# Substitutions in an antibody Fv against a bacterial acylphosphatase

An arginine on a helix, with a tyrosine beside it, marks one end of the site on this bacterial acylphosphatase. From there the site runs across a β-sheet and its loops to the C-terminal tail. The binder is an antibody Fv with a heavy chain (HC) and a light chain (LC). Every structure and binding call here is predicted by computation, and none is measured.

Target: MTDVHHETIIFSGHVQGVGFRYSTLQIAKEFEVAGFVRNLPDGRVHVEVEGRADEIEAFVAMIHERMHGLVRKTERSSDRRPRQFTGFMIR

Starting Fv: VH: EVQLVESGGGLVQPGGSLRLSCAASGFTFSYYLMNWVRQAPGKGLEWVGQIETKSLNYTTHYAESVKGRFTISRDDSKNSLYLQMNSLKTEDTAVYYCAREPLNSGGFEYWGQGTTVTVSS VL: DIVMTQTPLSLSVTPGQPASISCKSSQSLQEGDLNYFLNWVLQKPGQSPQRLIYEASNRASGVPDRFSGSGSGTDFTLKISRVEAEDVGVYYCMQTDSGYTFGQGTKLEIK

This is the structural model for those sequences.
Amino acid sequence: MTDVHHETIIFSGHVQGVGFRYSTLQIAKEFEVAGFVRNLPDGRVHVEVEGRADEIEAFVAMIHERMHGLVRKTERSSDRRPRQFTGFMIR
Amino acid sequence: EVQLVESGGGLVQPGGSLRLSCAASGFTFSYYLMNWVRQAPGKGLEWVGQIETKSLNYTTHYAESVKGRFTISRDDSKNSLYLQMNSLKTEDTAVYYCAREPLNSGGFEYWGQGTTVTVSS
Amino acid sequence: DIVMTQTPLSLSVTPGQPASISCKSSQSLQEGDLNYFLNWVLQKPGQSPQRLIYEASNRASGVPDRFSGSGSGTDFTLKISRVEAEDVGVYYCMQTDSGYTFGQGTKLEIK
Repeated sequence: MTDVHHETIIFSGHVQGVGFRYSTLQIAKEFEVAGFVRNLPDGRVHVEVEGRADEIEAFVAMIHERMHGLVRKTERSSDRRPRQFTGFMIR
Repeated sequence: EVQLVESGGGLVQPGGSLRLSCAASGFTFSYYLMNWVRQAPGKGLEWVGQIETKSLNYTTHYAESVKGRFTISRDDSKNSLYLQMNSLKTEDTAVYYCAREPLNSGGFEYWGQGTTVTVSS
Repeated sequence: DIVMTQTPLSLSVTPGQPASISCKSSQSLQEGDLNYFLNWVLQKPGQSPQRLIYEASNRASGVPDRFSGSGSGTDFTLKISRVEAEDVGVYYCMQTDSGYTFGQGTKLEIK
């Protein structure tokens, strides 16, 4: 398997119970990315995303644009690893 | 074949401590979010807590009933999940299961056979 | 916490007859048009729990097609079209929307 660029992203703020995961899924459809979005038990939102670095950057930028008033903090980390996802989904 | 095998259960007095282990095989353990779920005798299922993968720095989350007393850890090099239980109470008496959460959906797709913890005087 | 309420808590069924179990959540488990966060779990006598249904209506691998899940929002139903002896056990609904919460369980018996 060829390694891909991968990011783990955590969103904090008023991010649960507001359609954040659904919006993230719809945004992901506009980019060549795969992964998932889910709620964490502590009230944050967790995203795992794979794709080209420029596609991931555009994906995150669109999330901020469409939901900027809801997100207080975004934490990101990246690496390269074997591909694990074939689509983007809510988990 | 995916396998999860819990061990370490036993009889312990209130206020005591016990450490449970869950040995995993048949999959790449380090990719998966892992959970502990318990079932008191004659009662339903209760989520105890979870531990994230390395990508979330092994962050843990707990049910309110065990927060501060239980600690979940994992050793990816040994394919092992652990539950350290301190300050045990009689209401902690249960069968304890480890459970693997799938990559593509929420929930618990594989469960171990469970290990029994009895907390009594 | 999201509270999951099952009805009935006990069910006695003649073999070959249908069975239906209801599960209600204290808040909507629907995200947009989709129901991603409702699972059904079966625990047969003396066994570990096993997943039956995920995402409200998808059968887990190896689960017979006589089991079906439906519902949305706060109201969900598990149906067994023709109950067989091997279906005895306790059925739990579980939410995964925020944390993890099980219903009280519904014990299914053959009469």

Numbering is sequential along each chain rather than by an antibody scheme. Binder residues carry HC or LC, and all others belong to the target.

In the starting model, LC Glu31 and LC Asp97 form salt bridges with the helical arginine, Arg21, while LC Phe37 lies against it and Ile90. On the sheet, HC Glu52 pairs with Arg38, and HC Leu56 rests on Thr8, Ile10 and His46. CDR-H3 meets Met89 and Arg91 in the tail. Each mutant is built on and compared with the baseline, the best design so far.

## LC E31Y

LC Glu31, in CDR-L1, lies against Gly19, Arg21 and Tyr22. Besides its salt bridge, it hydrogen-bonds to the backbone of Arg21 and Tyr22.

LC E31Y is likely a large setback, and the model no longer places the Fv with confidence. A carboxylate suits the exposed backbone NH groups at the start of a helix, and a bulky, neutral phenol is probably a poor replacement.

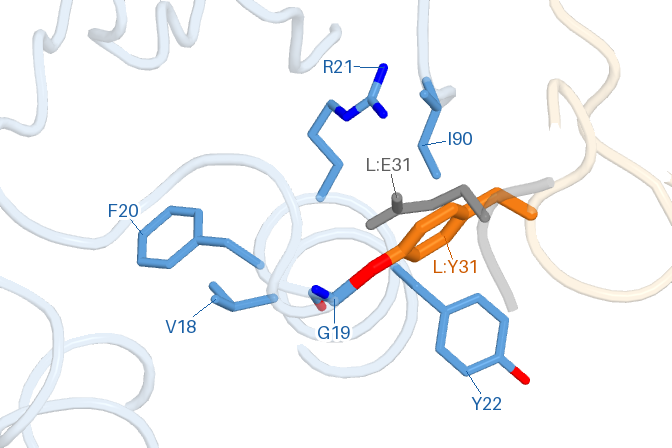
LC E31Y beside target Gly19, Arg21 and Tyr22, with the old side chain gray, the new one orange and target residues blue. Throughout, dashed lines are the polar contacts of just the one model drawn; the description keeps to bonds found in a majority of the models.

## LC G99F

LC Gly99, in CDR-L3, only grazes Pro41. Annotation for the binder: LC G99F is predicted to make it bind the target far worse.

No reliable pose emerges. There may be no room for a ring beside Pro41, or the loop may need glycine's backbone freedom.

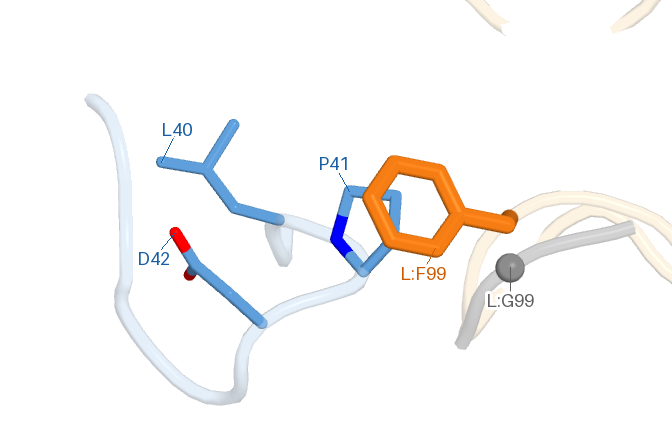
LC G99F laid onto the baseline pose, near target Leu40, Pro41 and Asp42.

## HC Y31T + LC E31K

HC Tyr31, in CDR-H1, rests on Gln84, while LC Glu31 pairs with Arg21. Given HC Y31T + LC E31K, the model would expect greatly diminished binding.

The docking becomes uncertain. Lysine beside Arg21 suggests charge repulsion, though its effect cannot be separated from the loss of the HC ring.

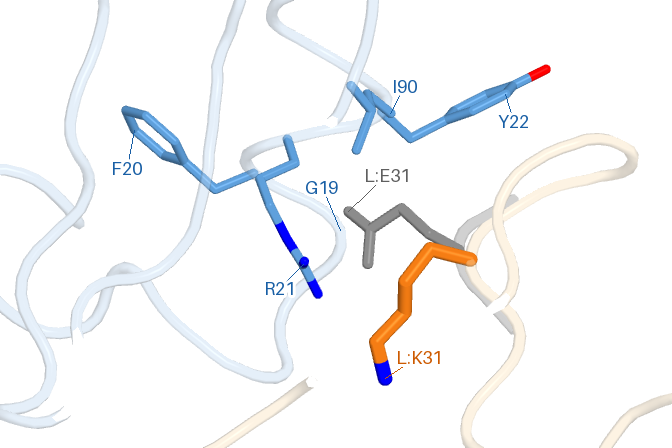
LC E31K with target Gly19, Arg21 and Tyr22.

## HC L103R + LC E31R

HC Leu103, in CDR-H3, brushes Phe36, Phe85 and Arg91, and LC Glu31 holds the start of the helix. Logged HC L103R + LC E31R. Predicted affinity for the target: much worse.

The complex has no dependable geometry. Both substitutions bring positive charge toward a target arginine, so either or both could be responsible.

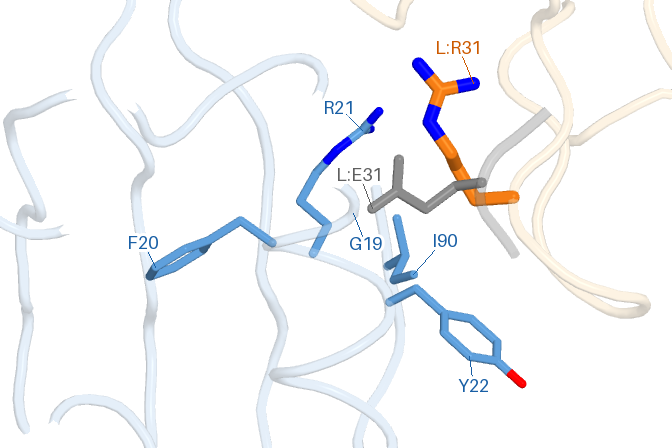
LC E31R with target Arg21, Tyr22 and Ile90.

## LC D97Y

LC Asp97, in CDR-L3, forms a salt bridge with Arg21 and hydrogen-bonds to Asn39 through side chain and backbone. LC D97Y is likely a wash, and it is not carried forward.

LC Tyr97 lies against Gly17, and its backbone bonds to Arg21 and Asn39. Elsewhere, LC Asp33 and LC Leu34 settle on Tyr22, and the HC Leu103 backbone bonds to Arg91. These gains may offset the missing salt bridge.

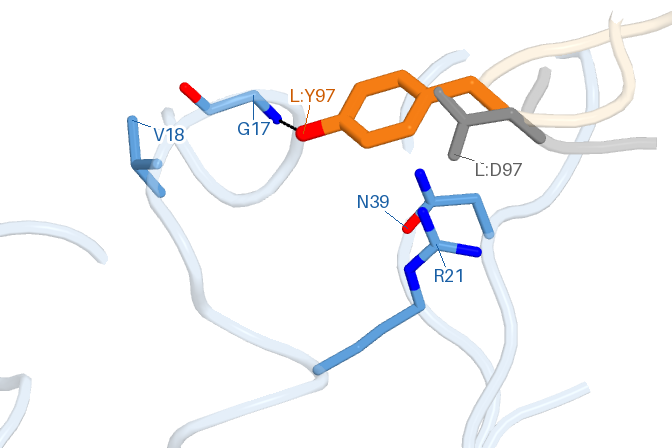
LC D97Y among target Gly17, Arg21 and Asn39.

## HC L33K + LC E31D

HC Leu33, in CDR-H1, is just within reach of Arg38 and Arg91. LC Glu31 engages Arg21 and the helix backbone. Annotation for the binder: HC L33K + LC E31D is expected to make it bind worse.

No trustworthy pose shows why. Aspartate keeps the charge but may be too short, and the lysine would sit near target arginines. The pair leaves both explanations open.

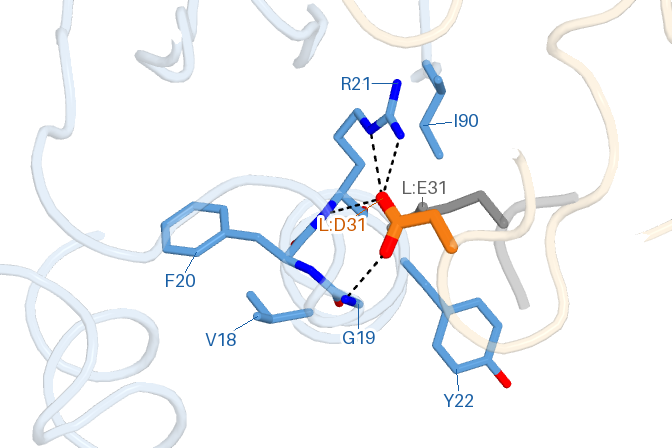
LC E31D with target Gly19, Arg21 and Tyr22.

## LC D33I

LC Asp33, in CDR-L1, makes only glancing contact with Tyr22. Given LC D33I, the model would expect improved binding, and this mutant becomes the baseline.

LC Ile33 has no persistent contact with the target, while the HC Leu103 backbone gains a hydrogen bond to Arg91. Local contacts do not explain the gain, which may come indirectly from loop conformation.

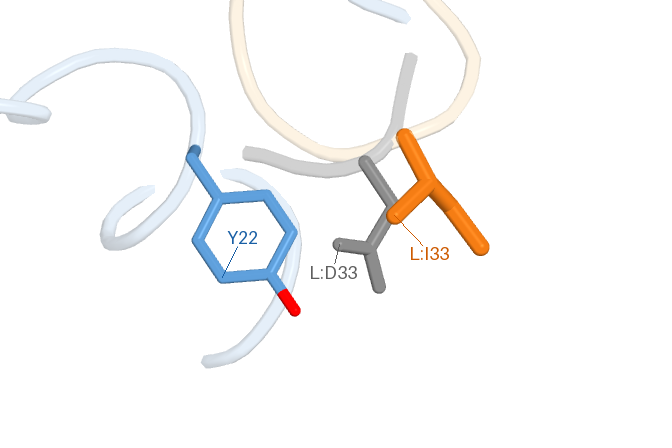
LC D33I near target Tyr22.

## LC N35I + LC G99A

LC Asn35, in CDR-L1, sits against Ile90, and LC Gly99 skims Pro41. Logged LC N35I + LC G99A. Computed affinity for the target: sharply worsened.

Both new residues keep those contacts, but CDR-L3 loses the hydrogen bonds from the LC Asp97 backbone to Asn39 and from LC Ser98 to Gln16. The added methyl may distort that loop, although this mutant isolates neither substitution.

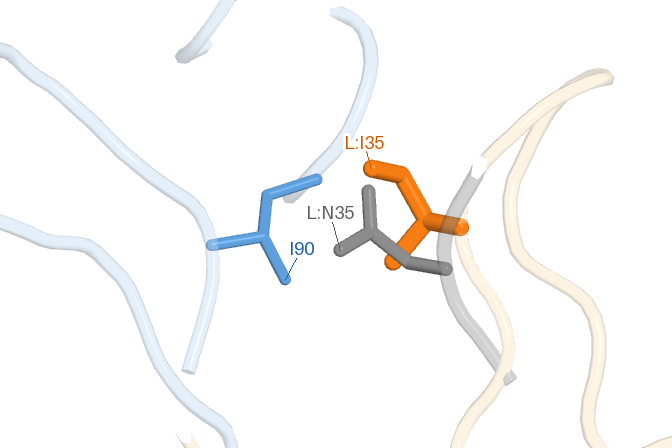
LC N35I beside target Ile90.

## LC D97M

In this baseline, LC Asp97 pairs with Arg21 and bonds to Asn39 through its backbone. LC D97M is likely a major setback.

The model cannot settle on a pose. Lost charge is an incomplete explanation, since tyrosine is tolerated here in the starting Fv. Methionine may lack the ring's compensating contacts, or the newer baseline may depend more on the aspartate.

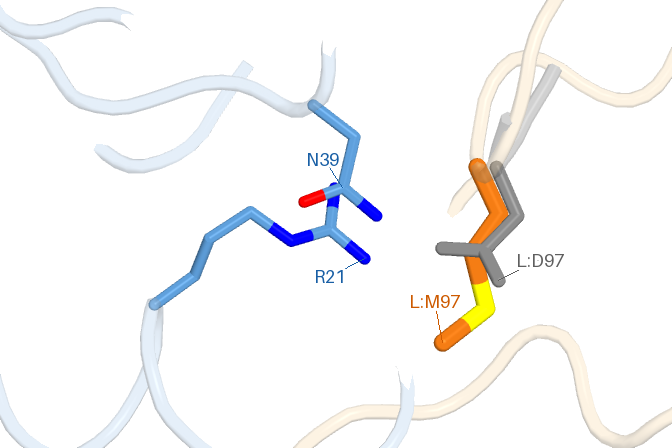
LC D97M with target Arg21 and Asn39.

## HC N104L + LC S98T

HC Asn104, in CDR-H3, now only skirts Met89 and Arg91. LC Ser98, in CDR-L3, hydrogen-bonds to Gln16. Annotation for the binder: HC N104L + LC S98T is predicted to make it bind better. Both substitutions enter the baseline.

HC Leu104 nestles against Phe36 and Met89, and LC Thr98 keeps the Gln16 bond while adding one to the Leu40 backbone. HC Glu101 gains a salt bridge with Arg91, and HC Leu56 trades Ile10 for Glu48. Covering a nonpolar patch and extending the polar network could both help, in unknown shares.

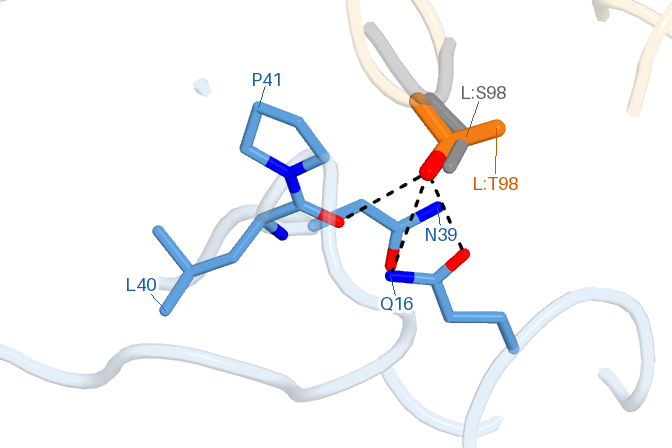
LC S98T among target Gln16, Asn39, Leu40 and Pro41.

## HC L56H

HC Leu56, in CDR-H2, lies on His46 and Glu48 of the sheet. Given HC L56H, the model would expect severely diminished binding.

HC His56 retains only His46. HC Gln50 gains a hydrogen bond to Arg38, but CDR-H3 loosens: HC Glu101 and HC Pro102 lose their bonds to Arg91, and HC Leu104 leaves Phe36. With this CDR-H3, fitting the histidine seems to cost the Fv its grip on the tail.

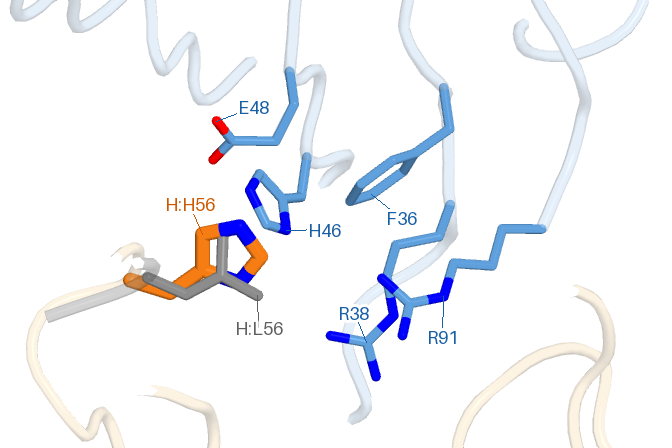
HC L56H with target Phe36, Arg38, His46, Glu48 and Arg91.

## HC L56H + HC S105V

HC Leu56 again starts on His46 and Glu48, while HC Ser105, in CDR-H3, hardly reaches Arg91. Logged HC L56H + HC S105V. Modelled affinity for the target: improved. The pair is carried forward.

HC His56 now spreads over Thr8, Ile10 and His46. The HC Ser55 backbone bonds to Thr8, HC Gln50 and LC Tyr100 bond to Arg38, and CDR-H3 keeps its hold.

Only the valine distinguishes this mutant from the previous one, yet its own contact with Arg91 stays marginal. Its β-branched side chain may steady CDR-H3 so that sheet and tail can be engaged together. Whether it helps without the histidine is untested.

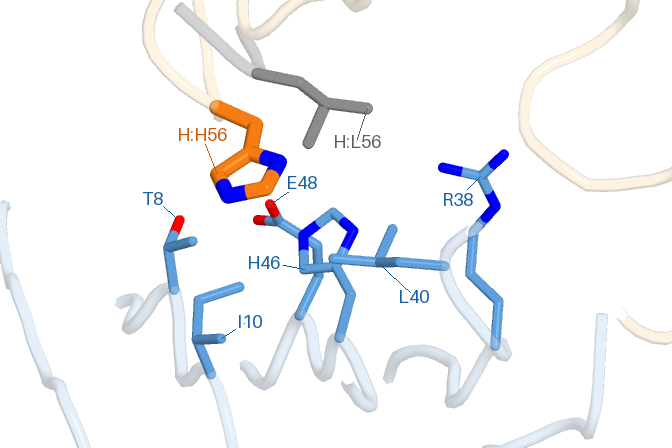
HC L56H with target Thr8, Ile10, Arg38 and His46.

## LC G32L

LC Gly32, next to LC Glu31 in CDR-L1, lightly touches Tyr22. LC G32L is likely a large setback.

LC Leu32 gains packing against Tyr22 and Ile90. However, LC Glu31 shifts toward Ile90, losing Gly19 and its bond to the Arg21 backbone, and LC Tyr100 releases Arg38. The added bulk appears to displace polar contacts that are worth more than the new packing.

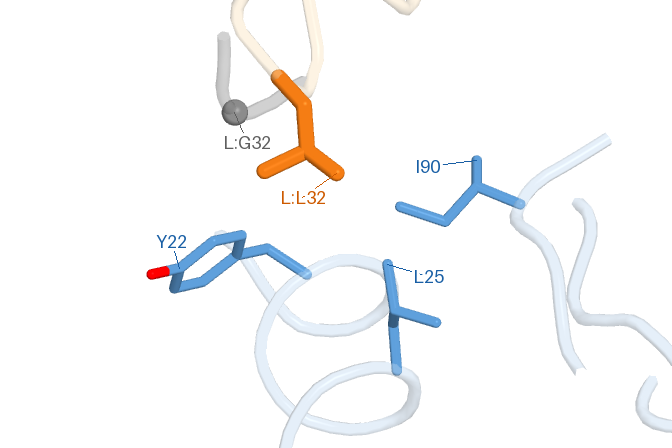
LC G32L near target Tyr22, Leu25 and Ile90.

## LC D97Q + LC Y100Q

In CDR-L3, LC Asp97 engages Arg21 and Asn39, and LC Tyr100 hydrogen-bonds to Arg38. Annotation for the binder: LC D97Q + LC Y100Q is expected to make it bind far worse.

The placement is too uncertain to show new contacts. Glutamine offers neither aspartate's charge nor tyrosine's rigid reach, so the links to both arginines may weaken at once.

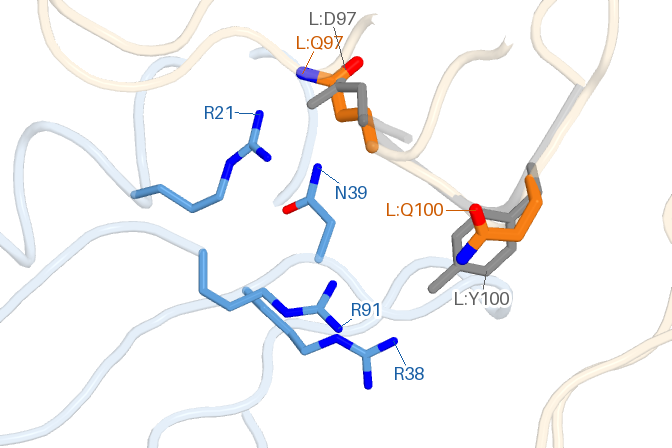
LC D97Q + LC Y100Q laid onto the baseline pose, with target Arg21, Arg38, Asn39 and Arg91.

## HC Q50W

HC Gln50, in CDR-H2, hydrogen-bonds to Arg38. Given HC Q50W, the model would expect much weaker binding.

HC Trp50 gives up that bond and leans on Pro41. HC Glu101 gains a salt bridge with Arg38, but HC Leu103 and HC Leu104 both leave Phe36. The large indole probably rearranges the interface at the expense of CDR-H3 packing.

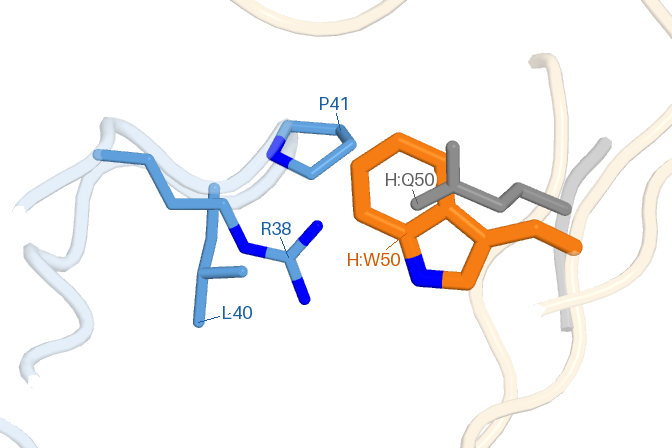
HC Q50W beside target Arg38, Leu40 and Pro41.

## LC N35I

LC Asn35 rests against Ile90 in the tail. Logged LC N35I. Predicted affinity for the target: worsened, so the baseline stands.

LC Ile35 still meets Ile90, and the contacts do not account for the loss. Asparagine may better support the shape of CDR-L1. The drop is milder than for LC N35I + LC G99A, but the different baselines prevent assigning the remainder to the alanine.

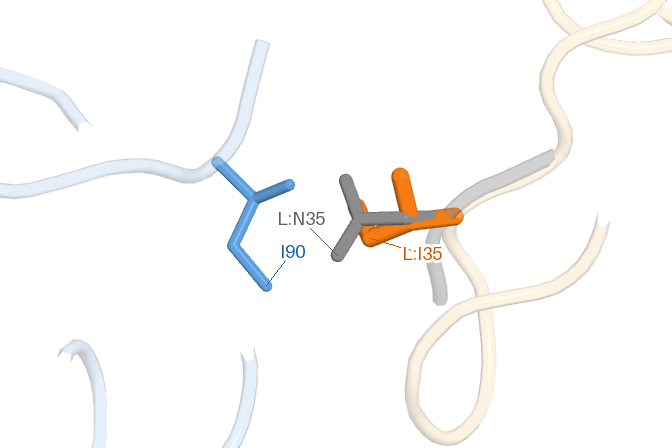
LC N35I next to target Ile90.

## The resulting Fv

The best design carries HC L56H + HC N104L + HC S105V + LC D33I + LC S98T. It is predicted to bind far better than the starting Fv, and its interface is modelled with confidence.

Final Fv: VH: EVQLVESGGGLVQPGGSLRLSCAASGFTFSYYLMNWVRQAPGKGLEWVGQIETKSHNYTTHYAESVKGRFTISRDDSKNSLYLQMNSLKTEDTAVYYCAREPLLVGGFEYWGQGTTVTVSS VL: DIVMTQTPLSLSVTPGQPASISCKSSQSLQEGILNYFLNWVLQKPGQSPQRLIYEASNRASGVPDRFSGSGSGTDFTLKISRVEAEDVGVYYCMQTDTGYTFGQGTKLEIK

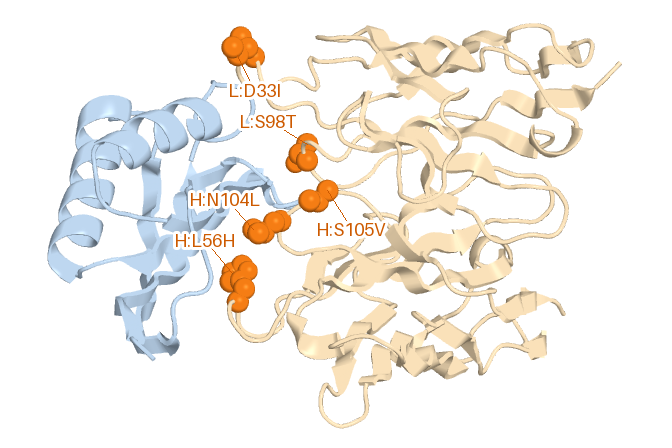
The whole final complex, with the target pale blue, the binder pale orange and side chains that differ from the start as orange spheres.

## What this target wants from a binder

The predictions favor an acidic partner for each arginine in the site: LC Glu31 and LC Asp97 for Arg21, HC Glu52 for Arg38, and HC Glu101 for Arg91. LC Glu31 also binds the helix backbone, and every mutant replacing it fares worse, though only LC E31Y tests it alone. Tyrosine is the only tested replacement for LC Asp97 that breaks even.

Around these charges, the models favor hydrogen-bonding side chains, with HC Gln50 and LC Tyr100 at Arg38 and LC Thr98 at Gln16 and Leu40. The nonpolar patch of Phe36, Phe85 and Met89 suits HC Leu103 and HC Leu104. HC His56 is favored on the sheet when HC Val105 accompanies it. That valine and LC Ile33 suggest that residues with little target contact can still matter.

The predictions argue against positive charge near the target's arginines, bulk in place of LC Gly32, LC Gly99 or HC Gln50, and isoleucine in place of LC Asn35. Extra packing looks useful only where the bonds to the helix and the hold of CDR-H3 on Phe36 and Arg91 survive.